# Minibinder design against an Enterococcus FeS cluster biogenesis domain-containing protein

Target sequence: MKLSIETEVVELIRSKMQAGDVVYLDFEDGDGPFANTGLSCRLDLSFRIILTPTDYPTKGLEVYDETLVTAVGPIKMKKSSELYLEEETRLVENKAMHTLQLKGNSGILANNIPILRIDKVIAGGNSGKISGC

Starting binder: GSTVIERYFEKDGRRYKMVLIIPPESPNLYRVYLYIFELDERGVYRLVRMKSFRLPKSKRAEFTPSKALELARRLLKQ

The predicted pose of the binder on its target:
């Protein structure tokens, strides 16, 4: 698949990056080392942009088994998450809401996409149970 | 009406039921609802996860019940 990033969004992502950061397009499916960040209790499964330093531990990151070539450089993603995207997908800003969206030919594929920087390993895993969050 | 798919599964010694609800067709996108219930010690299934997501119409055939079960198992890791 191809991911195009709107110019203003390229600038936004770059403004949050440090040199050598690794960039992920992360679908919140519960897999991988980032699954227990604070967004897991939302009803709508969505995507996140995750930034990590070059030296972030690699254990669990093998789930990001696809790399997209984009204007911000390589973005790693889970190949399985292509089910929720289209062959040509765009990352754009909803300026009225100050949120990021993924759009395809079918319309808005994902809303409210945050950019998160994760500098250290997240401990604690499965504590998010609302009853089972 | 909606398509409703139920599947039972086990994970880490616990018994679960997945309910997948796909509303009637939409022009471009399907919104899919996924419910996961856990069997408690009294023999009652209790809701432990409830998620929804959008699915492009072109991907509907690829999103099989087996794929939904894989997603359900991953969501229980949270």
């Amino acid at each position: 698949m191809k991911l195009s990033i709107e110019t203003e969004v390229v600038e936004l992502i770059r403004s949050k990056m440090q040199a050598g950061d690794v960039v992920y397009l992360d679908f919140e499916d519960g897999d991988g080392p980032f699954a227990n960040t604070g967004l897991s209790c939302r009803l709508d499964l969505s995507f996140r942009i995750i930034l990590t330093p070059t030296d972030y531990p690699t254990k669990g990151l093998e789930v990001y088994d696809e790399t997209l070539v984009t204007a911000v450089g390589p973005i790693k993603m889970k190949k399985s998450s292509e089910l929720y995207l289209e062959e040509e997908t765009r990352l754009v800003e909803n300026k009225a809401m100050h949120t990021l969206q993924l759009k395809g030919n079918s319309g808005i594929l994902a809303n409210n996409i945050p950019i998160l920087r994760i500098d250290k390993v997240i401990a604690g895993g499965n504590s998010g149970k609302i009853s089972g969050c | 009406g909606s398509t409703v798919i139920e599947r039972y599964f086990e994970k880490d010694g616990r018994r679960y039921k997945m309910v997948l609800i796909i509303p009637p067709e939409s022009p471009n996108l399907y919104r899919v609802y996924l419910y996961i219930f856990e069997l408690d010690e009294r023999g009652v299934y209790r809701l432990v996860r409830m998620k929804s997501f959008r699915l492009p119409k072109s991907k509907r055939a690829e999103f099989t019940p087996s794929k939904a079960l894989e997603l359900a198992r991953r969501l229980l890791k949270q």

All structures and binding effects described here are predicted by computation, not measured.

## The fourth strand and the two helices

Step 1. Introducing Arg54 to Glu and Leu55 to Asn into the starting binder, the first template, sharply lowers its predicted affinity. In the template's fourth strand, Arg54 lies against target Ile108 and hydrogen bonds to its backbone, while Leu55 only grazes target Leu83 and Tyr84. The variant has no reliable placement, but Glu probably cannot replace that hydrogen bond donor.

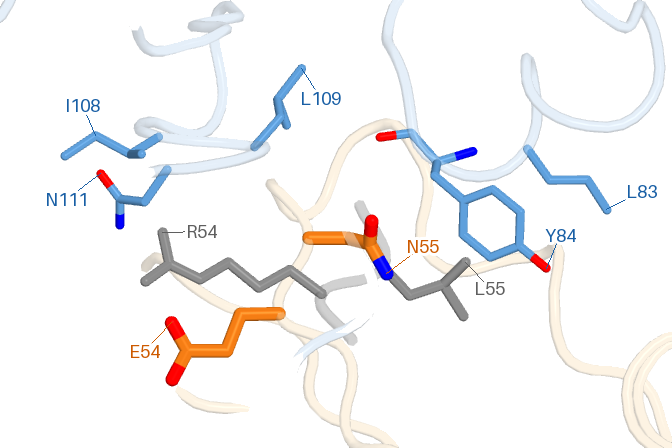
Arg54 to Glu and Leu55 to Asn, overlaid on the template pose near target Tyr84 and Ile108, with old side chains gray, new ones orange and target residues blue. The close-ups each come from a single predicted structure, whose polar contacts are dashed; some don't hold up in repeat predictions, and the text doesn't count them.

Step 2. When Ser52 to Ile and Leu71 to His are modeled, the complex is greatly destabilized and its arrangement becomes uncertain. Binder Ser52 pairs backbone to backbone with target Leu43 and Leu45 and hydrogen bonds to target Asp44. Ile lacks the hydroxyl, and His puts a polar ring where Leu71, in the second helix, meets target Asp29 and Leu45. Either could be responsible.

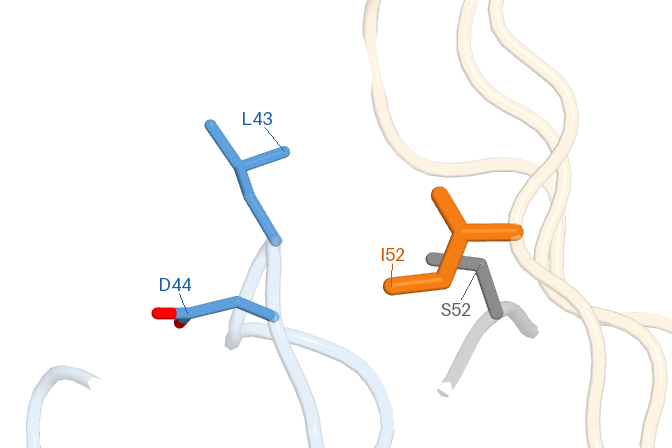
Ser52 to Ile beside target Leu43 and Asp44.

Step 3. What Arg31 to Lys and Arg74 to Lys do to predicted binding is weaken it severely. Binder Arg31, in the third strand, forms a salt bridge with target Asp44, and Arg74, in the second helix, forms one with target Asp29. Both charges survive, yet no dependable complex emerges, suggesting that reach or hydrogen bond geometry matters at one site at least.

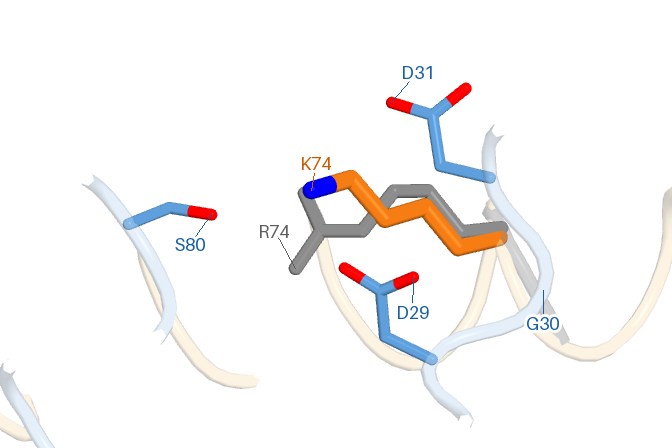
Arg74 to Lys, overlaid on the template pose near target Asp29, Gly30 and Asp31.

Step 4. Introducing Lys59 to Asp and Leu71 to Pro greatly reduces expected affinity, leaving the binder's position unresolved. In the first helix, Lys59 rests on target Leu83 and hydrogen bonds to the backbone of target Glu82 and Leu85. Asp cannot donate those bonds, and Pro probably distorts the second helix.

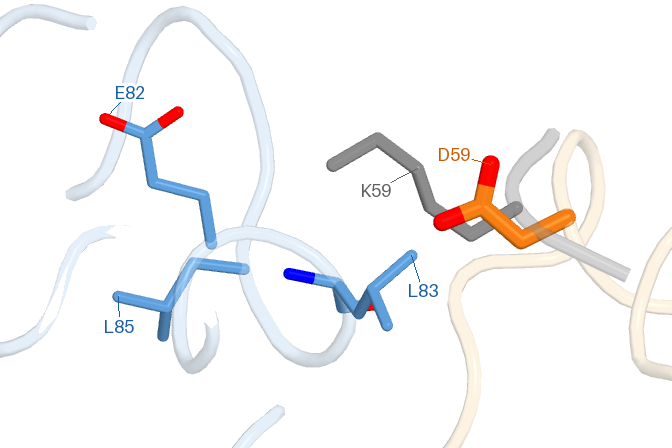
Lys59 to Asp, overlaid on the template pose near target Glu82, Leu83 and Leu85.

## Around target Tyr84 and Leu45

Step 5. When Arg54 to His and Phe63 to Val are modeled, the complex is strongly destabilized, with no trustworthy structure. His may be too short to reach the backbone of target Ile108. Val also removes the ring that binder Phe63 extends from a loop onto target Tyr84.

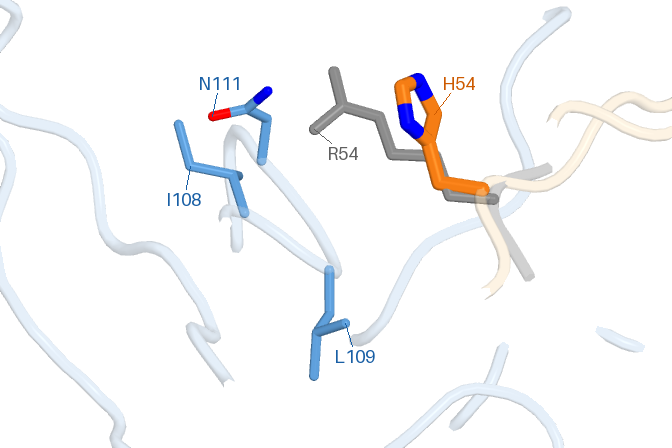
Arg54 to His, overlaid on the template pose near target Ile108, Leu109 and Asn111.

Step 6. Pro56 to Lys together with Arg74 to Lys weakens predicted binding drastically. Binder Pro56, in the fourth strand, sits against target Tyr84 and Glu86, and its compact, rigid ring may suit that spot better than a flexible chain. The docking is uncertain, and Lys74 also appeared in step 3, so the blame cannot be divided.

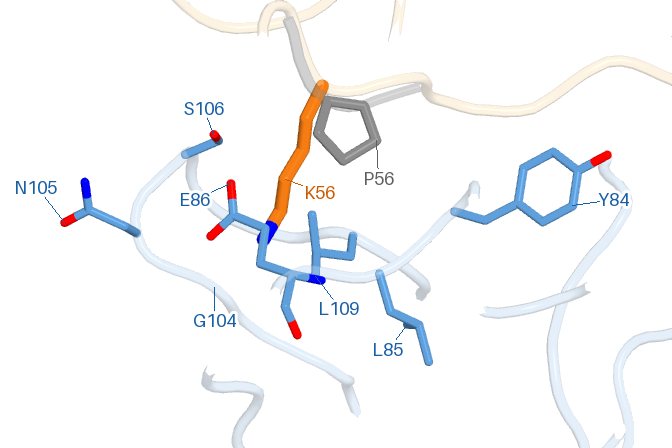
Pro56 to Lys, overlaid on the template pose near target Tyr84, Glu86 and Leu109.

Step 7. Introducing Arg49 to Glu and Leu71 to Phe lowers predicted affinity steeply, and no credible binding mode remains. Binder Arg49, in the fourth strand, only brushes target Cys133. The likelier cause is a bulky ring crowding target Asp29 and Leu45, although the charge reversal may contribute.

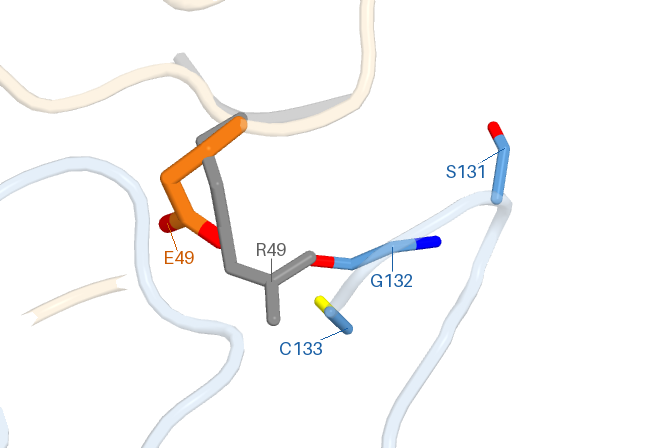
Arg49 to Glu, overlaid on the template pose near target Gly132 and Cys133.

Step 8. When Pro56 to Ile and Leu71 to Ile are modeled, the complex loses much of its stability and has no well-defined geometry. Both binder positions stay nonpolar, so their fit against target Tyr84 and Leu45, respectively, may depend on shape as well as hydrophobicity.

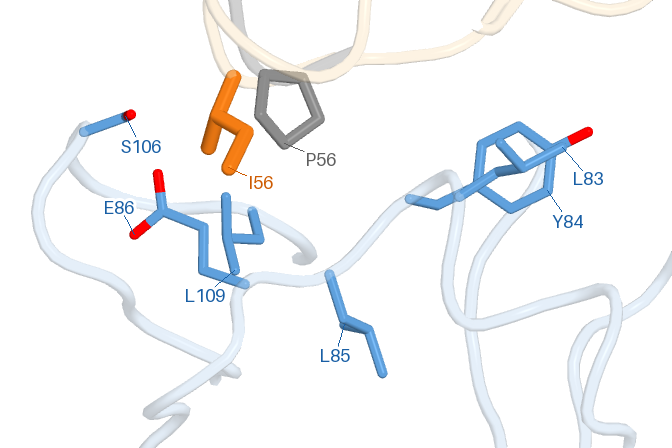
Pro56 to Ile, overlaid on the template pose near target Tyr84, Glu86 and Leu109.

## The target's Ser106 loop and Leu83 helix

Step 9. What Leu29 to Ile and Leu47 to Pro do to predicted binding is strengthen it. Binder Leu29, in the third strand, touches target Ser106, whereas Ile also reaches target Gly107, perhaps fitting the loop more snugly. Binder position 47, in the fourth strand, makes no lasting contact either way, and Gln78 gains a backbone hydrogen bond to target Lys129. Neither change is tested alone, and both enter the template.

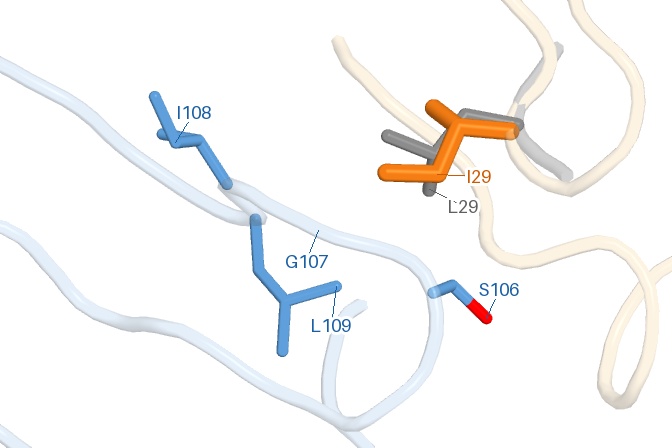
Leu29 to Ile beside target Ser106 and Gly107.

Step 10. Introducing Asn28 to Leu and Lys59 to Ala cuts predicted affinity sharply, and the binder cannot be placed reliably. Leu replaces a polar binder loop residue lying against target Ser106. Ala removes the amine that presumably bonds to the backbone of target Glu82 and Leu85.

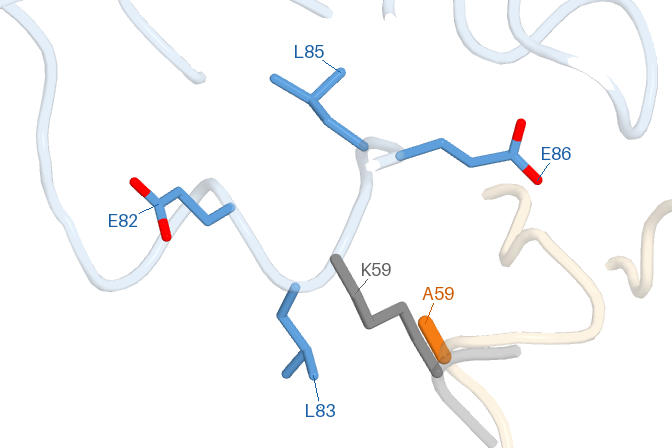
Lys59 to Ala, overlaid on the template pose near target Glu82, Leu83 and Leu85.

Step 11. When Phe53 to Tyr and Lys59 to Ile are modeled, the complex is heavily destabilized and its structure is doubtful. Tyr adds a hydroxyl where Phe53, in the fourth strand, nestles against target Leu45 and Tyr84. Ile59, like Asp and Ala, offers no side-chain donor, a plausible common cause of these losses.

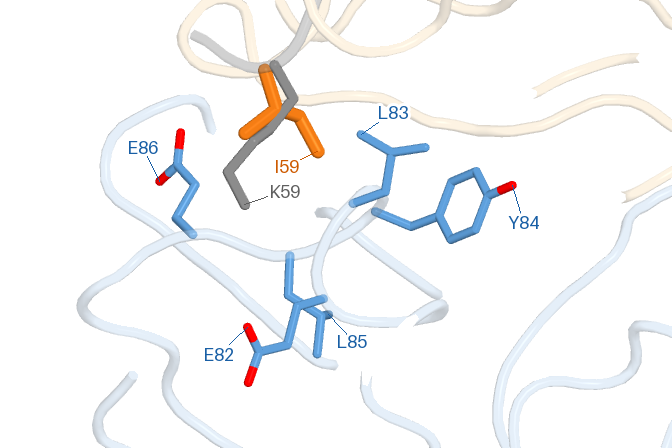
Lys59 to Ile, overlaid on the template pose near target Glu82, Leu83 and Leu85.

## The target's Arg42 and Asp29 loops

Step 12. Lys51 to Gln combined with Leu71 to His weakens predicted binding greatly. Lys51, in the fourth strand, hydrogen bonds to the backbone of target Arg42 and covers target Leu43 and Leu45, whereas Gln only skims those leucines. The binder shifts, and His71 trades target Asp29 and Leu45 for contact with Phe27 and a hydrogen bond to Tyr84. Binder Lys67, Leu75 and Gln78 lose contacts too, suggesting that the second helix is displaced.

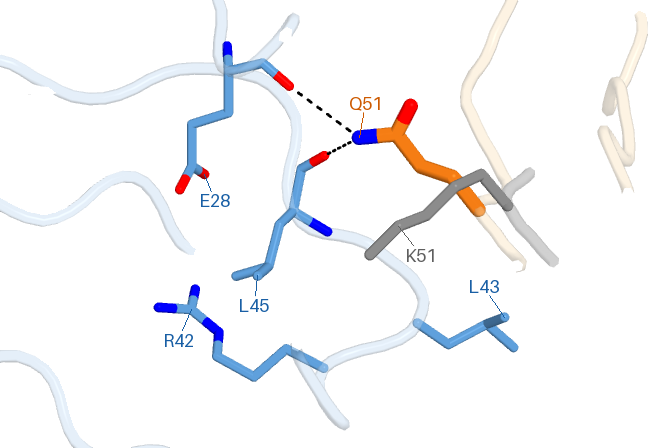
Lys51 to Gln beside target Arg42, Leu43 and Leu45.

Step 13. Introducing Ser66 to Glu and Arg74 to Asn raises predicted affinity, and both changes join the template. Position 66, in the second helix, has no persistent target contact. Asn74 still touches target Asp31 but gives up the salt bridge to target Asp29, while binder Glu62 and Gln78 lose their contacts with target Leu83 and Lys129. The contacts do not explain the gain, but that bridge appears dispensable.

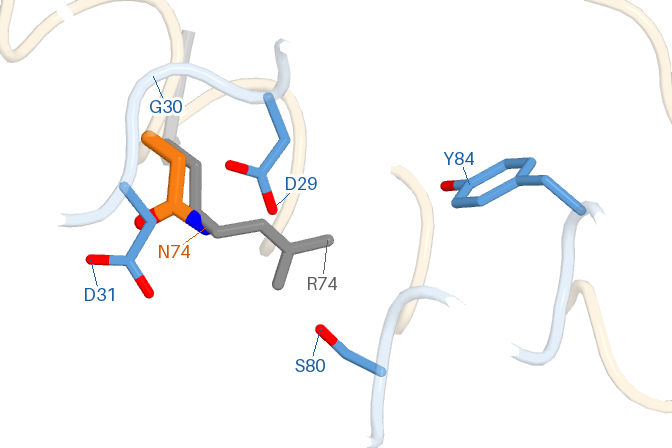
Arg74 to Asn beside target Asp29 and Asp31.

## The rim and outlying strands

Step 14. When Leu34 to Met and Met50 to Ala are modeled, the complex is essentially unaffected, and the template stays. Binder position 34, in the third strand, makes no regular target contact. In the fourth, Ala50 keeps only a trace of methionine's contact with target Leu43, and binder Phe63 leaves target Tyr84. Neither contact seems essential here.

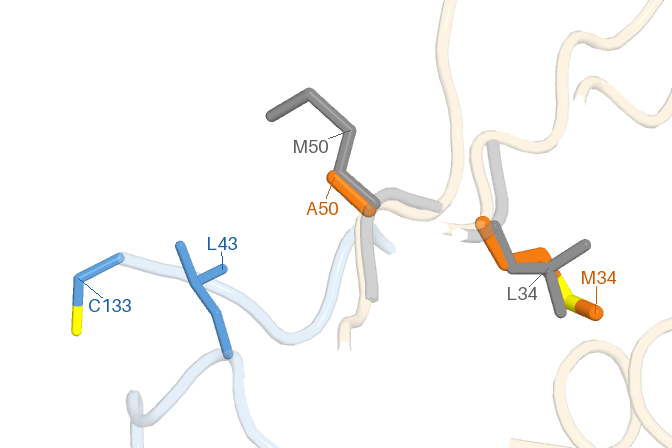
Met50 to Ala and Leu34 to Met, with target Leu43 and Cys133.

Step 15. Thr3 to Glu with Lys11 to Phe leaves predicted binding about as it is, so neither is kept. Both lie in the binder's first strand and have no stable target contact. Elsewhere, binder Arg54 gains packing against target Ile108, Lys67 leaves target Leu83, and Lys77 loses its salt bridge to target Asp31.

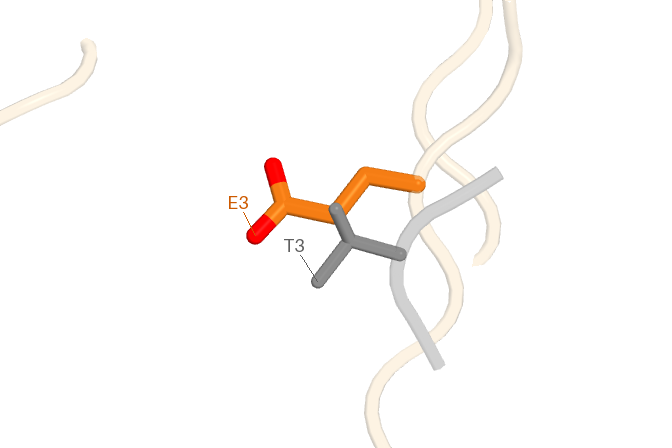
Thr3 to Glu, with no target residue near enough to draw.

## The patch at target Leu45

Step 16. Introducing Phe53 to Tyr and Asn74 to Arg lowers predicted affinity. Binder Tyr53 still meets target Leu45 and Tyr84, and Arg74 restores the bridge to target Asp29, but binder Phe63 loses target Tyr84. The hydroxyl may fit poorly, consistent with step 11, or Asn74 may be preferable, consistent with step 13.

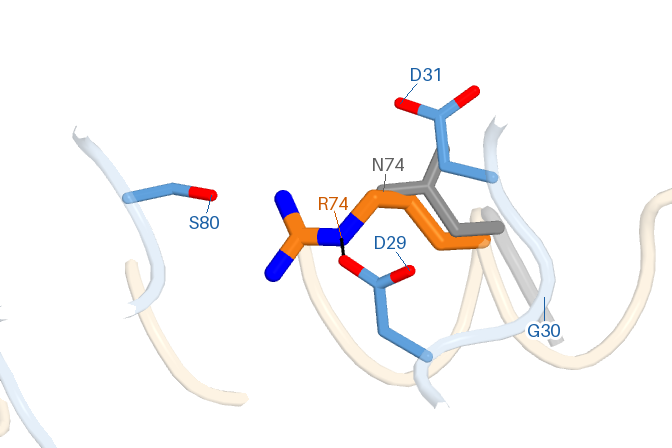
Asn74 to Arg beside target Asp29 and Asp31.

Step 17. When Lys51 to His and Phe53 to Ile are modeled, stability is about the same, and the template is retained. Binder His51 keeps the bond to the backbone of target Arg42 and the contact with Leu45, and now hydrogen bonds to the backbone of target Leu43. Ile53 covers target Leu45 and Tyr84 as Phe does, so an aromatic ring seems unnecessary.

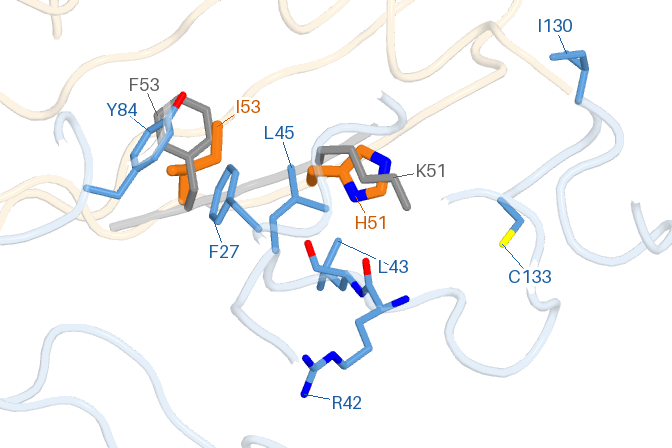
Lys51 to His and Phe53 to Ile among target Arg42, Leu43, Leu45 and Tyr84.

## What the target favors

The best design is the step 13 template, predicted to bind better than the start and with a confidently modeled interface. It carries Leu29 to Ile, Leu47 to Pro, Ser66 to Glu and Arg74 to Asn.

Its sequence: GSTVIERYFEKDGRRYKMVLIIPPESPNIYRVYLYIFELDERGVYRPVRMKSFRLPKSKRAEFTPEKALELARNLLKQ

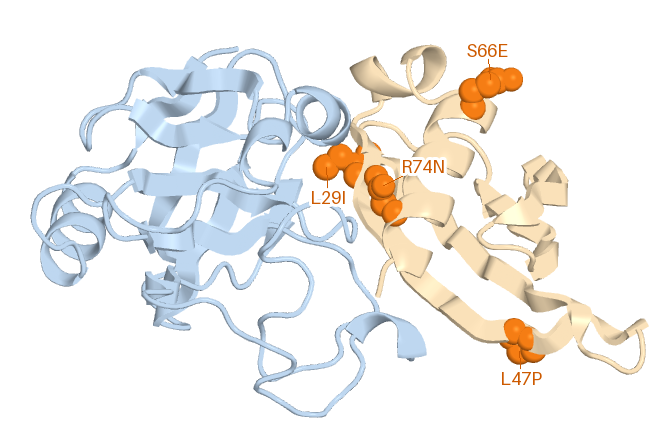
The whole final complex, with the target pale blue, the binder pale orange and side chains that differ from the start as orange spheres.

Because every step pairs two changes, single-position preferences are inferences. The predictions favor a binder strand that pairs with target Leu43 and Leu45 through Ser52, with Ser52 and Arg31 engaging target Asp44. They favor donors that reach the target's backbone: Lys or His at binder position 51, Arg at 54 and Lys at 59.

Around target Leu45 and Tyr84, they favor nonpolar binder residues of the right shape: Phe or Ile at 53, Pro at 56 and Leu at 71, with the untested Leu75 alongside. Binder Ile29 suits the target's Ser106 loop, and neutral Asn74 suffices beside target Asp31.

Binder positions 3, 11, 34 and 50 appear tolerant. The predictions argue against replacing Leu71, removing the backbone-directed donors, placing Tyr at 53, or assuming that Lys can stand in for Arg.